# Mutations in a helical minibinder against an actinomycete DNA primase/polymerase

The binder covered a patch of largely hydrophobic strands, bordered by loops and a helix, on a DNA primase/polymerase bifunctional N-terminal domain-containing protein from Actinomycetes. All structures and binding effects described here were computed, and none was measured.

Target sequence: MTSARQWVRRDKKKRPVRADNGRWASVTNPESWCTYEEAKKSKRGAGLGFVLTADDDISCIDLDHCIHDGQLDPRAQKLIEGTPNKLFVEISQSGEGVHIWHTGGPGRGSRRRENGLLVERYSQGRYIAVTGKLLEV

Starting binder, 71 residues: SAGLRARIKRELKEIKAQMAERKEILKASLKDARENIPSGAERRAAIRKARKMYTLRMVLLLAALDYVLSQ

Predicted complex (target, then binder):
Amino acid sequence: MTSARQWVRRDKKKRPVRADNGRWASVTNPESWCTYEEAKKSKRGAGLGFVLTADDDISCIDLDHCIHDGQLDPRAQKLIEGTPNKLFVEISQSGEGVHIWHTGGPGRGSRRRENGLLVERYSQGRYIAVTGKLLEV
Amino acid sequence: SAGLRARIKRELKEIKAQMAERKEILKASLKDARENIPSGAERRAAIRKARKMYTLRMVLLLAALDYVLSQ
Repeated sequence: MTSARQWVRRDKKKRPVRADNGRWASVTNPESWCTYEEAKKSKRGAGLGFVLTADDDISCIDLDHCIHDGQLDPRAQKLIEGTPNKLFVEISQSGEGVHIWHTGGPGRGSRRRENGLLVERYSQGRYIAVTGKLLEV
Repeated sequence: SAGLRARIKRELKEIKAQMAERKEILKASLKDARENIPSGAERRAAIRKARKMYTLRMVLLLAALDYVLSQ
């Protein structure tokens, strides 16, 4: 694939860090980001993060506490089914939440309770941990 | 195990289907730019944007694919 530079590593305290040296990265400093291959090869931190920017149409819906004893909350399932233009859906690092990766989302983020779920919608100015633990069978 | 391998196979198929869909979207976007934007800087910018968006989406799908393959 290409060398799009929107990747970082994540440390154990959920802070973004540079793949090359492990020092803090910043979601507002692109010089601290790297390619996917660089982030994948790096031993810094504990995992991968993707930086959302205003220059792309990649968005993420972050749902916390929507998996109960290994069972997806029906309200979360409805939100997932109703989200257009999905790329993939993954289980968060905690194992209790999900990330819904999609395109065409709103330009500015939001954090609100929708049908009893805390729904966070991000499209820029945030990094999101990428786990690759696909939700679903 | 056989159950795990079957799950991995289904997940790979789903990711690859998403990759194929994104390739079709790119093709349509490029066709639209060539047909509906006059030749010149505006058309070139539209093509660059379409390719950039495609690349970002594909790299995210690649990350998911790499995880599935590592199981």

The binder's second helix lay across the strands, while its first reached target Lys86, Leu87 and Leu134. Each design was compared with its parent, the best design up to that point.

## The strand surface and the acidic loop

The design p.Gln18Lys/p.Val59Gly gave a large predicted gain and became the parent. In the first helix, binder Lys18 hydrogen-bonded to the backbone of target Lys86, which glutamine had only grazed. In the second, Gly59 gave up valine's packing against target Trp7 and Tyr36. Removing that bulk may have let the helix settle differently, but neither mutation was tested alone.

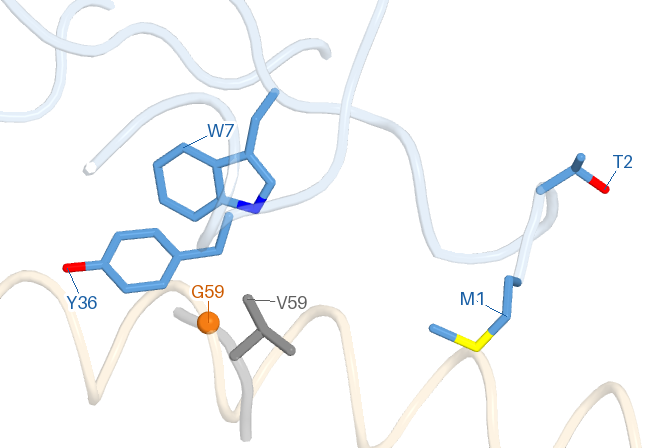
The p.Val59Gly site, with the old residue in gray, the new in orange and target residues, including Trp7 and Tyr36, in blue. The close-ups each come from a single predicted structure, whose polar contacts are dashed; the text follows the consensus of the predictions, so the two can differ.

With p.Lys52Arg/p.Met53Phe came a predicted gain, and both mutations were carried forward. Binder Arg52 kept the salt bridge to target Asp55 and added a hydrogen bond to target Gln6. Binder Phe53 spread along the target's acidic loop, Asp55 to Asp57, where methionine had covered only Asp56. Broader coverage plausibly helped.

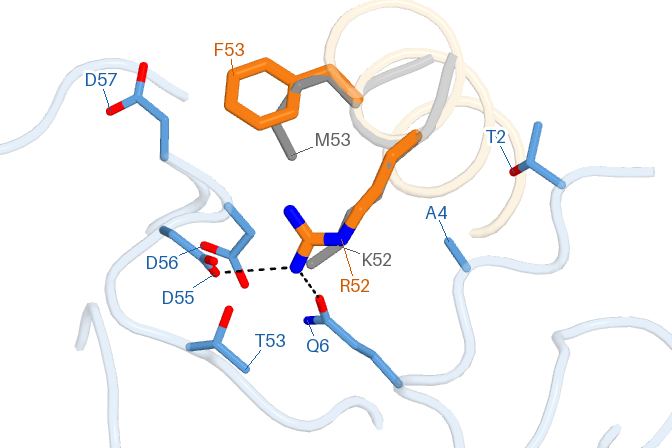
Mutations p.Lys52Arg/p.Met53Phe beside target Gln6, Asp55, Asp56 and Asp57.

Introducing p.Arg52Glu/p.Leu56Pro/p.Leu61Asp caused a large predicted loss. Binder Glu52 lost the bonds to target Gln6 and Asp55, Pro56 kept target Ala4 but left Gln6 and Phe50, and binder Asp61 found no lasting partner. Negative charge near the acidic loop and a helix-disrupting proline were both likely liabilities.

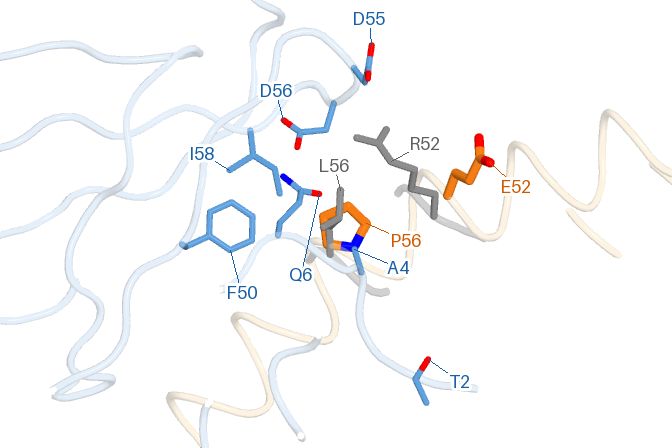
Mutations p.Arg52Glu/p.Leu56Pro with target Ala4, Gln6, Phe50 and Asp55.

The pair p.Leu26Phe/p.Arg51Glu left predicted binding essentially unchanged and was not kept. Binder position 26 had no stable target contact with either side chain, and position 51 lost only a glancing touch on target Thr2.

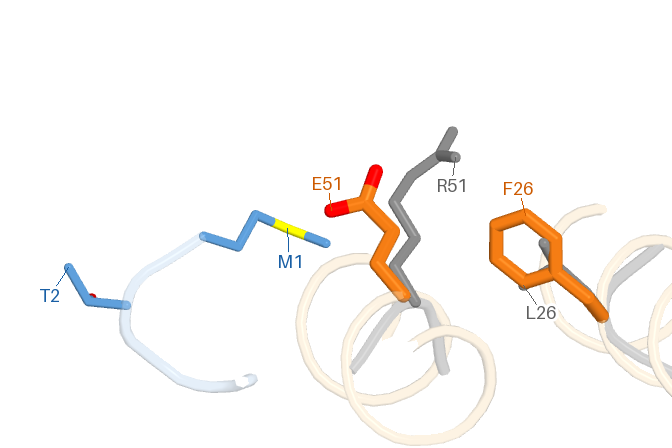
Mutations p.Leu26Phe/p.Arg51Glu shown with target Met1 and Thr2.

## The aromatic cluster and its surroundings

For p.Lys18Ile/p.Gly59Met/p.Leu60Val, the result was a large predicted loss, and the binder could not be placed reliably. In the parent, binder Leu60 nestled among target Trp7, Phe50, Ile58, Phe88 and Trp101. Valine may have underfilled this site, although the design also removed the hydrogen-bonding binder Lys18 and added bulk at position 59.

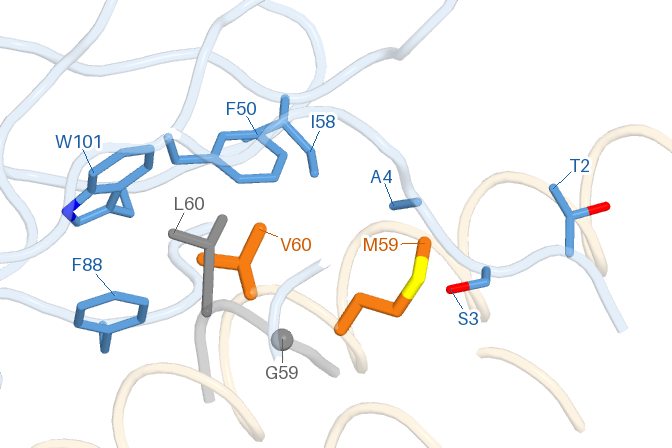
Mutations p.Gly59Met/p.Leu60Val with target Phe50, Ile58, Phe88 and Trp101.

The combination p.Phe53Ile/p.Leu56Met/p.Leu62Phe produced a large predicted loss. Binder Ile53 fell out of contact with the acidic loop, and Met56 exchanged target Gln6 and Phe50 for Asp56. Binder Phe62 reached target Met1 and Ser3 but lost the backbone hydrogen bond to target Tyr36. The added peripheral contacts apparently did not compensate.

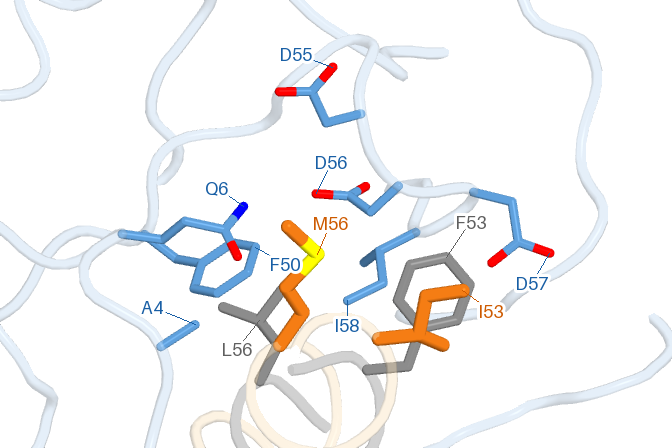
Mutations p.Phe53Ile/p.Leu56Met with target Ala4, Phe50 and Asp55 to Asp57.

Next, p.Leu56Tyr/p.Leu60Pro brought a large predicted loss, with no dependable bound arrangement. Both binder leucines had rested against target Phe50. Proline probably disturbed the helix and tyrosine may have been too bulky, but no new contacts could be assigned.

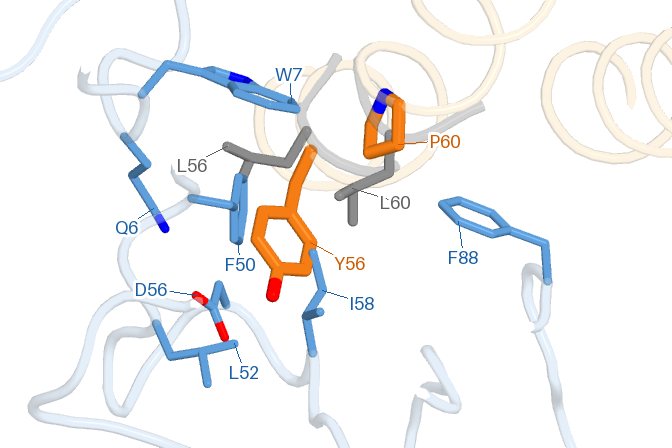
The p.Leu56Tyr/p.Leu60Pro variant laid onto the parent's pose, with target Trp7, Phe50, Ile58 and Phe88.

The design p.Leu60Lys/p.Leu62Arg/p.Ala64Leu showed a large predicted loss and sat differently on the target. Binder Lys60 left the aromatic residues to bond with target Gln6 and Asp56, while binder Leu64 took over target Phe50, Ile58, Phe88 and Trp101. Binder Arg62 lost target Tyr36. The rearrangement suggested that the cluster preferred a hydrophobic occupant to a charge.

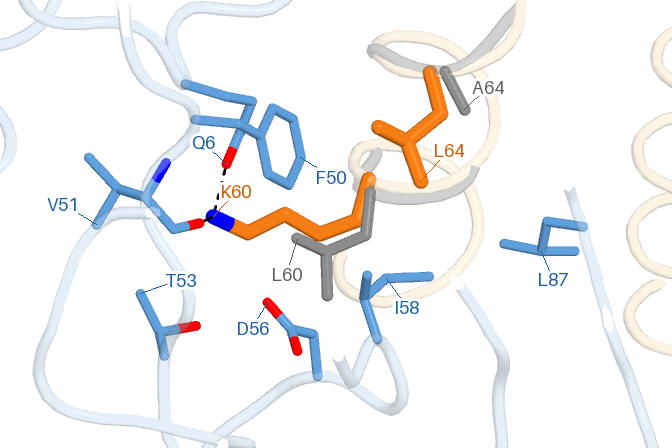
Mutations p.Leu60Lys/p.Ala64Leu, with the parent laid onto the new pose beside target Gln6, Phe50, Asp56 and Ile58.

Substituting p.Leu60Phe/p.Leu62Val led to a large predicted loss and left the binder's placement uncertain. Hydrophobic character alone thus seemed insufficient. Phenylalanine may have overfilled the cluster, and valine, a poorer helix former than leucine, may have unsettled the segment facing target Tyr36.

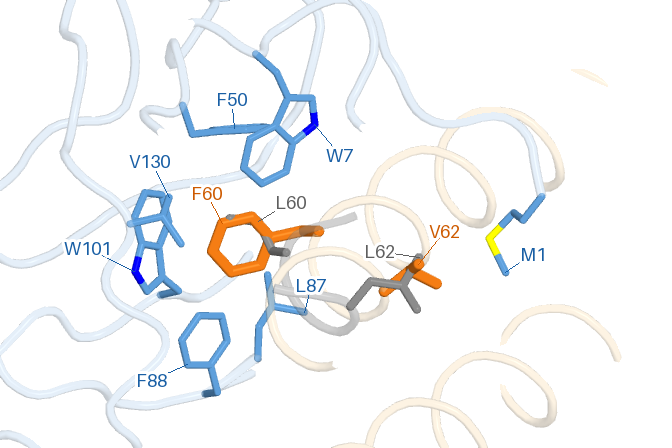
Mutations p.Leu60Phe/p.Leu62Val with target Trp7, Phe50, Phe88 and Trp101.

## The loops flanking the strands

The mutations p.Arg52Lys/p.Arg57Thr/p.Leu62Gln yielded a predicted gain and defined the new parent. Binder Thr57 gave up arginine's hydrogen bonds to the acidic loop backbone but still touched target Ile58 and Leu87. Binder Lys52 kept a hydrogen bond to target Gln6 without the Asp55 salt bridge, and binder Gln62 stayed against target Tyr36. Binder Phe53 and Leu56 both now reached target Ile58, so improved packing may have outweighed the lost polar bonds.

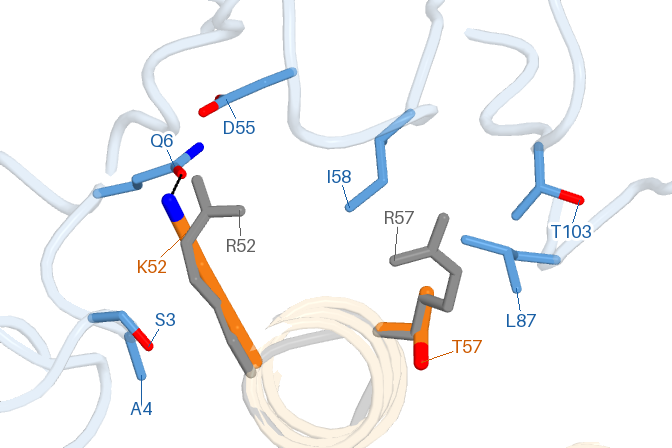
Mutations p.Arg52Lys/p.Arg57Thr among target Ser3, Gln6, Ile58 and Leu87.

Under p.Glu11Gln/p.Ile47Phe, predicted binding held level, and the parent was retained. Binder Gln11 gained a hydrogen bond to target Glu136 while binder Arg7 lost its salt bridge to that residue, possibly an even exchange. Binder position 47 stayed outside the interface.

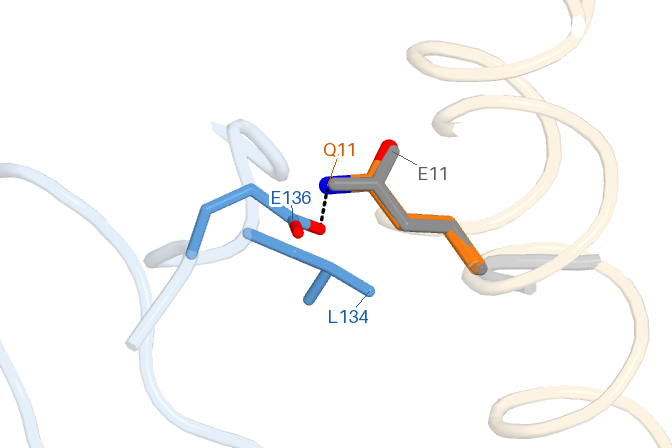
Mutation p.Glu11Gln beside target Leu134 and Glu136.

The pair p.Ile47Phe/p.Phe53His made no appreciable predicted difference and was not adopted. Binder His53 kept target Asp57 and Thr103, trading contact with Ile58 for a hydrogen bond to the Asp56 backbone. Since binder Phe47 again had no steady partner, histidine appeared to be a workable alternative ring.

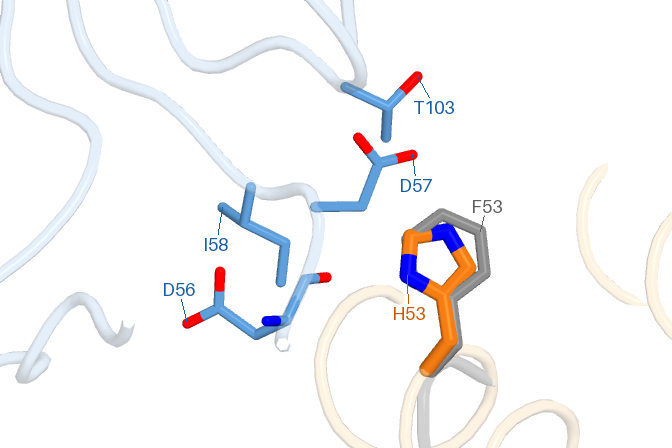
Mutation p.Phe53His with target Asp56, Asp57, Ile58 and Thr103.

Combining p.Glu11Gln/p.Lys18Leu/p.Phe53Tyr resulted in a predicted loss. Binder Leu18 could not supply lysine's hydrogen bond to the target Lys86 backbone, and binder Tyr53 kept target Ile58 and Thr103 but not Asp57. Binder Gln11 shifted from target Leu134 to Glu136. Because that mutation had been tolerated before, the other two were likelier causes.

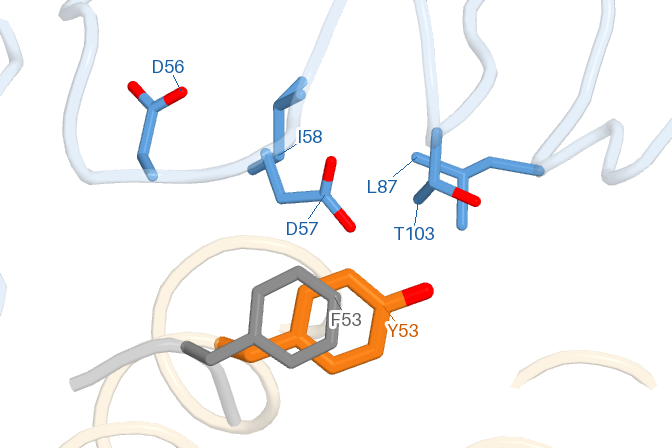
Mutation p.Phe53Tyr with target Asp57, Ile58 and Thr103.

The design p.Thr57Arg/p.Asp66Glu registered a predicted loss. Binder Arg57 formed a salt bridge with target Asp57, and binder Glu66 preserved aspartate's bonds to target Tyr36 and Lys40, so these contacts did not explain the result. The cost may have arisen nearby, where binder Lys52 lost its hydrogen bond to target Gln6 and binder Arg22 left target Leu87.

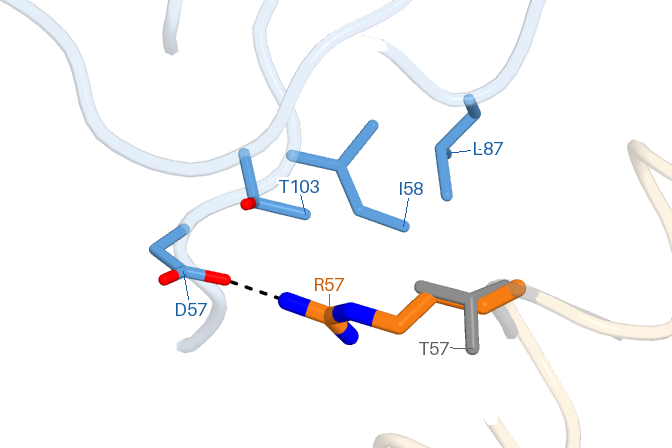
Mutation p.Thr57Arg beside target Asp57, Ile58, Leu87 and Thr103.

Together, p.Glu11Gln/p.Phe53His were predicted to be roughly neutral, leaving the parent in place. Binder Gln11 and His53 repeated their hydrogen bonds to target Glu136 and the Asp56 backbone, respectively. These perhaps only offset the loss of the binder Arg7 salt bridge and of the ring's contact with target Ile58.

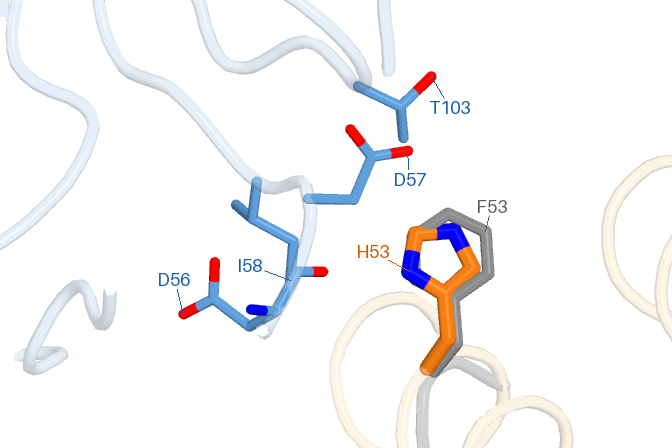
The p.Phe53His site with target Asp56, Asp57, Ile58 and Thr103.

## The C-terminal stretch of the binder's second helix

With p.Lys52Tyr/p.Leu56Lys/p.Tyr67Ile, the predicted loss was large. Binder Tyr52 hydrogen-bonded to target Asp55, and binder Lys56 bonded to target Gln6 and Asp56 but abandoned Phe50 and Ile58. Binder Ile67 retained target Gly132 but not Lys133. The new polar bonds seemed a poor replacement for the lost packing.

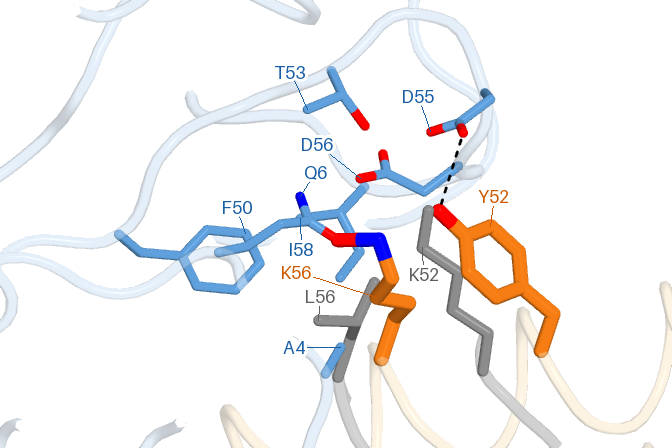
Mutations p.Lys52Tyr/p.Leu56Lys among target Gln6, Phe50, Asp55 and Asp56.

The set p.Glu14Ser/p.Leu61Phe/p.Ala63Trp incurred a large predicted loss, although each new residue gained contacts. Binder Ser14 bonded to target Glu136, binder Phe61 met target Phe88, and binder Trp63 extended beyond target Tyr36 to Gly47, Leu48 and Val130. Meanwhile, binder Arg7 and Glu11 lost target Glu136 and Leu134, respectively, suggesting that the added bulk displaced the first helix.

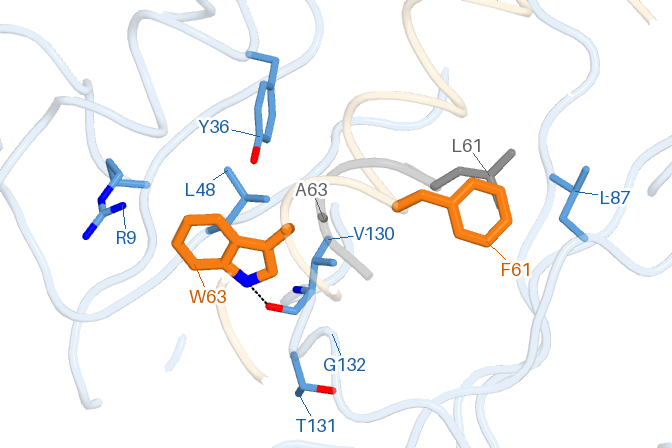
Mutations p.Leu61Phe/p.Ala63Trp with target Tyr36, Leu48, Leu87 and Val130.

For p.Arg48Phe/p.Leu61Arg, a loss was predicted. At positions previously making little or no contact, binder Phe48 reached target Ser3, and binder Arg61 lay against target Phe88 and bonded to the Leu87 backbone. Binder Arg7 and Glu11 again lost those same target contacts, which may have outweighed the additions.

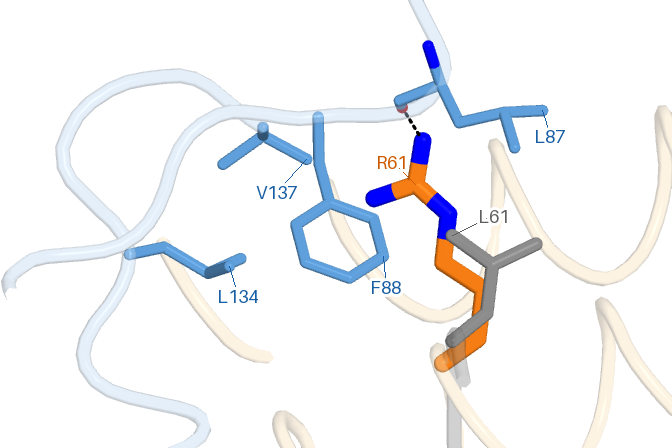
Mutation p.Leu61Arg beside target Leu87, Phe88, Leu134 and Val137.

## The interface as a whole

The best design overall carried p.Gln18Lys/p.Met53Phe/p.Arg57Thr/p.Val59Gly/p.Leu62Gln, with position 52 returned to lysine. It showed a large predicted gain over the start and a confidently modelled interface.

Final binder: SAGLRARIKRELKEIKAKMAERKEILKASLKDARENIPSGAERRAAIRKARKFYTLTMGLLQAALDYVLSQ

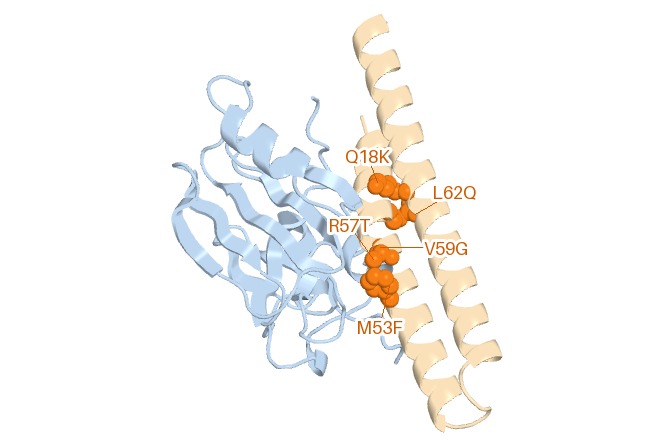
The whole final complex, with the target in pale blue, the binder in pale orange and side chains differing from the start as orange spheres.

The predictions favored a core of binder Leu60 in the target's aromatic cluster and binder Leu56 against target Phe50 and Ile58. Every design replacing either suffered a large predicted loss, although always alongside other mutations. Around this core, the favored binder had phenylalanine or histidine at 53 beside the acidic loop, threonine at 57, and small residues at 59 and 63. At the rim, it held the target Lys86 backbone with Lys18, target Tyr36 and Lys40 with Asp66, and the target loop from Gly132 to Glu136 with Arg7, Glu11, Ile15 and Tyr67.

The predictions disfavored designs with proline or charge at the binder's core positions, a smaller or larger residue at 60, or added bulk at 61 and 63. Extra peripheral contacts generally brought no predicted benefit when core packing or the first helix's contacts were lost.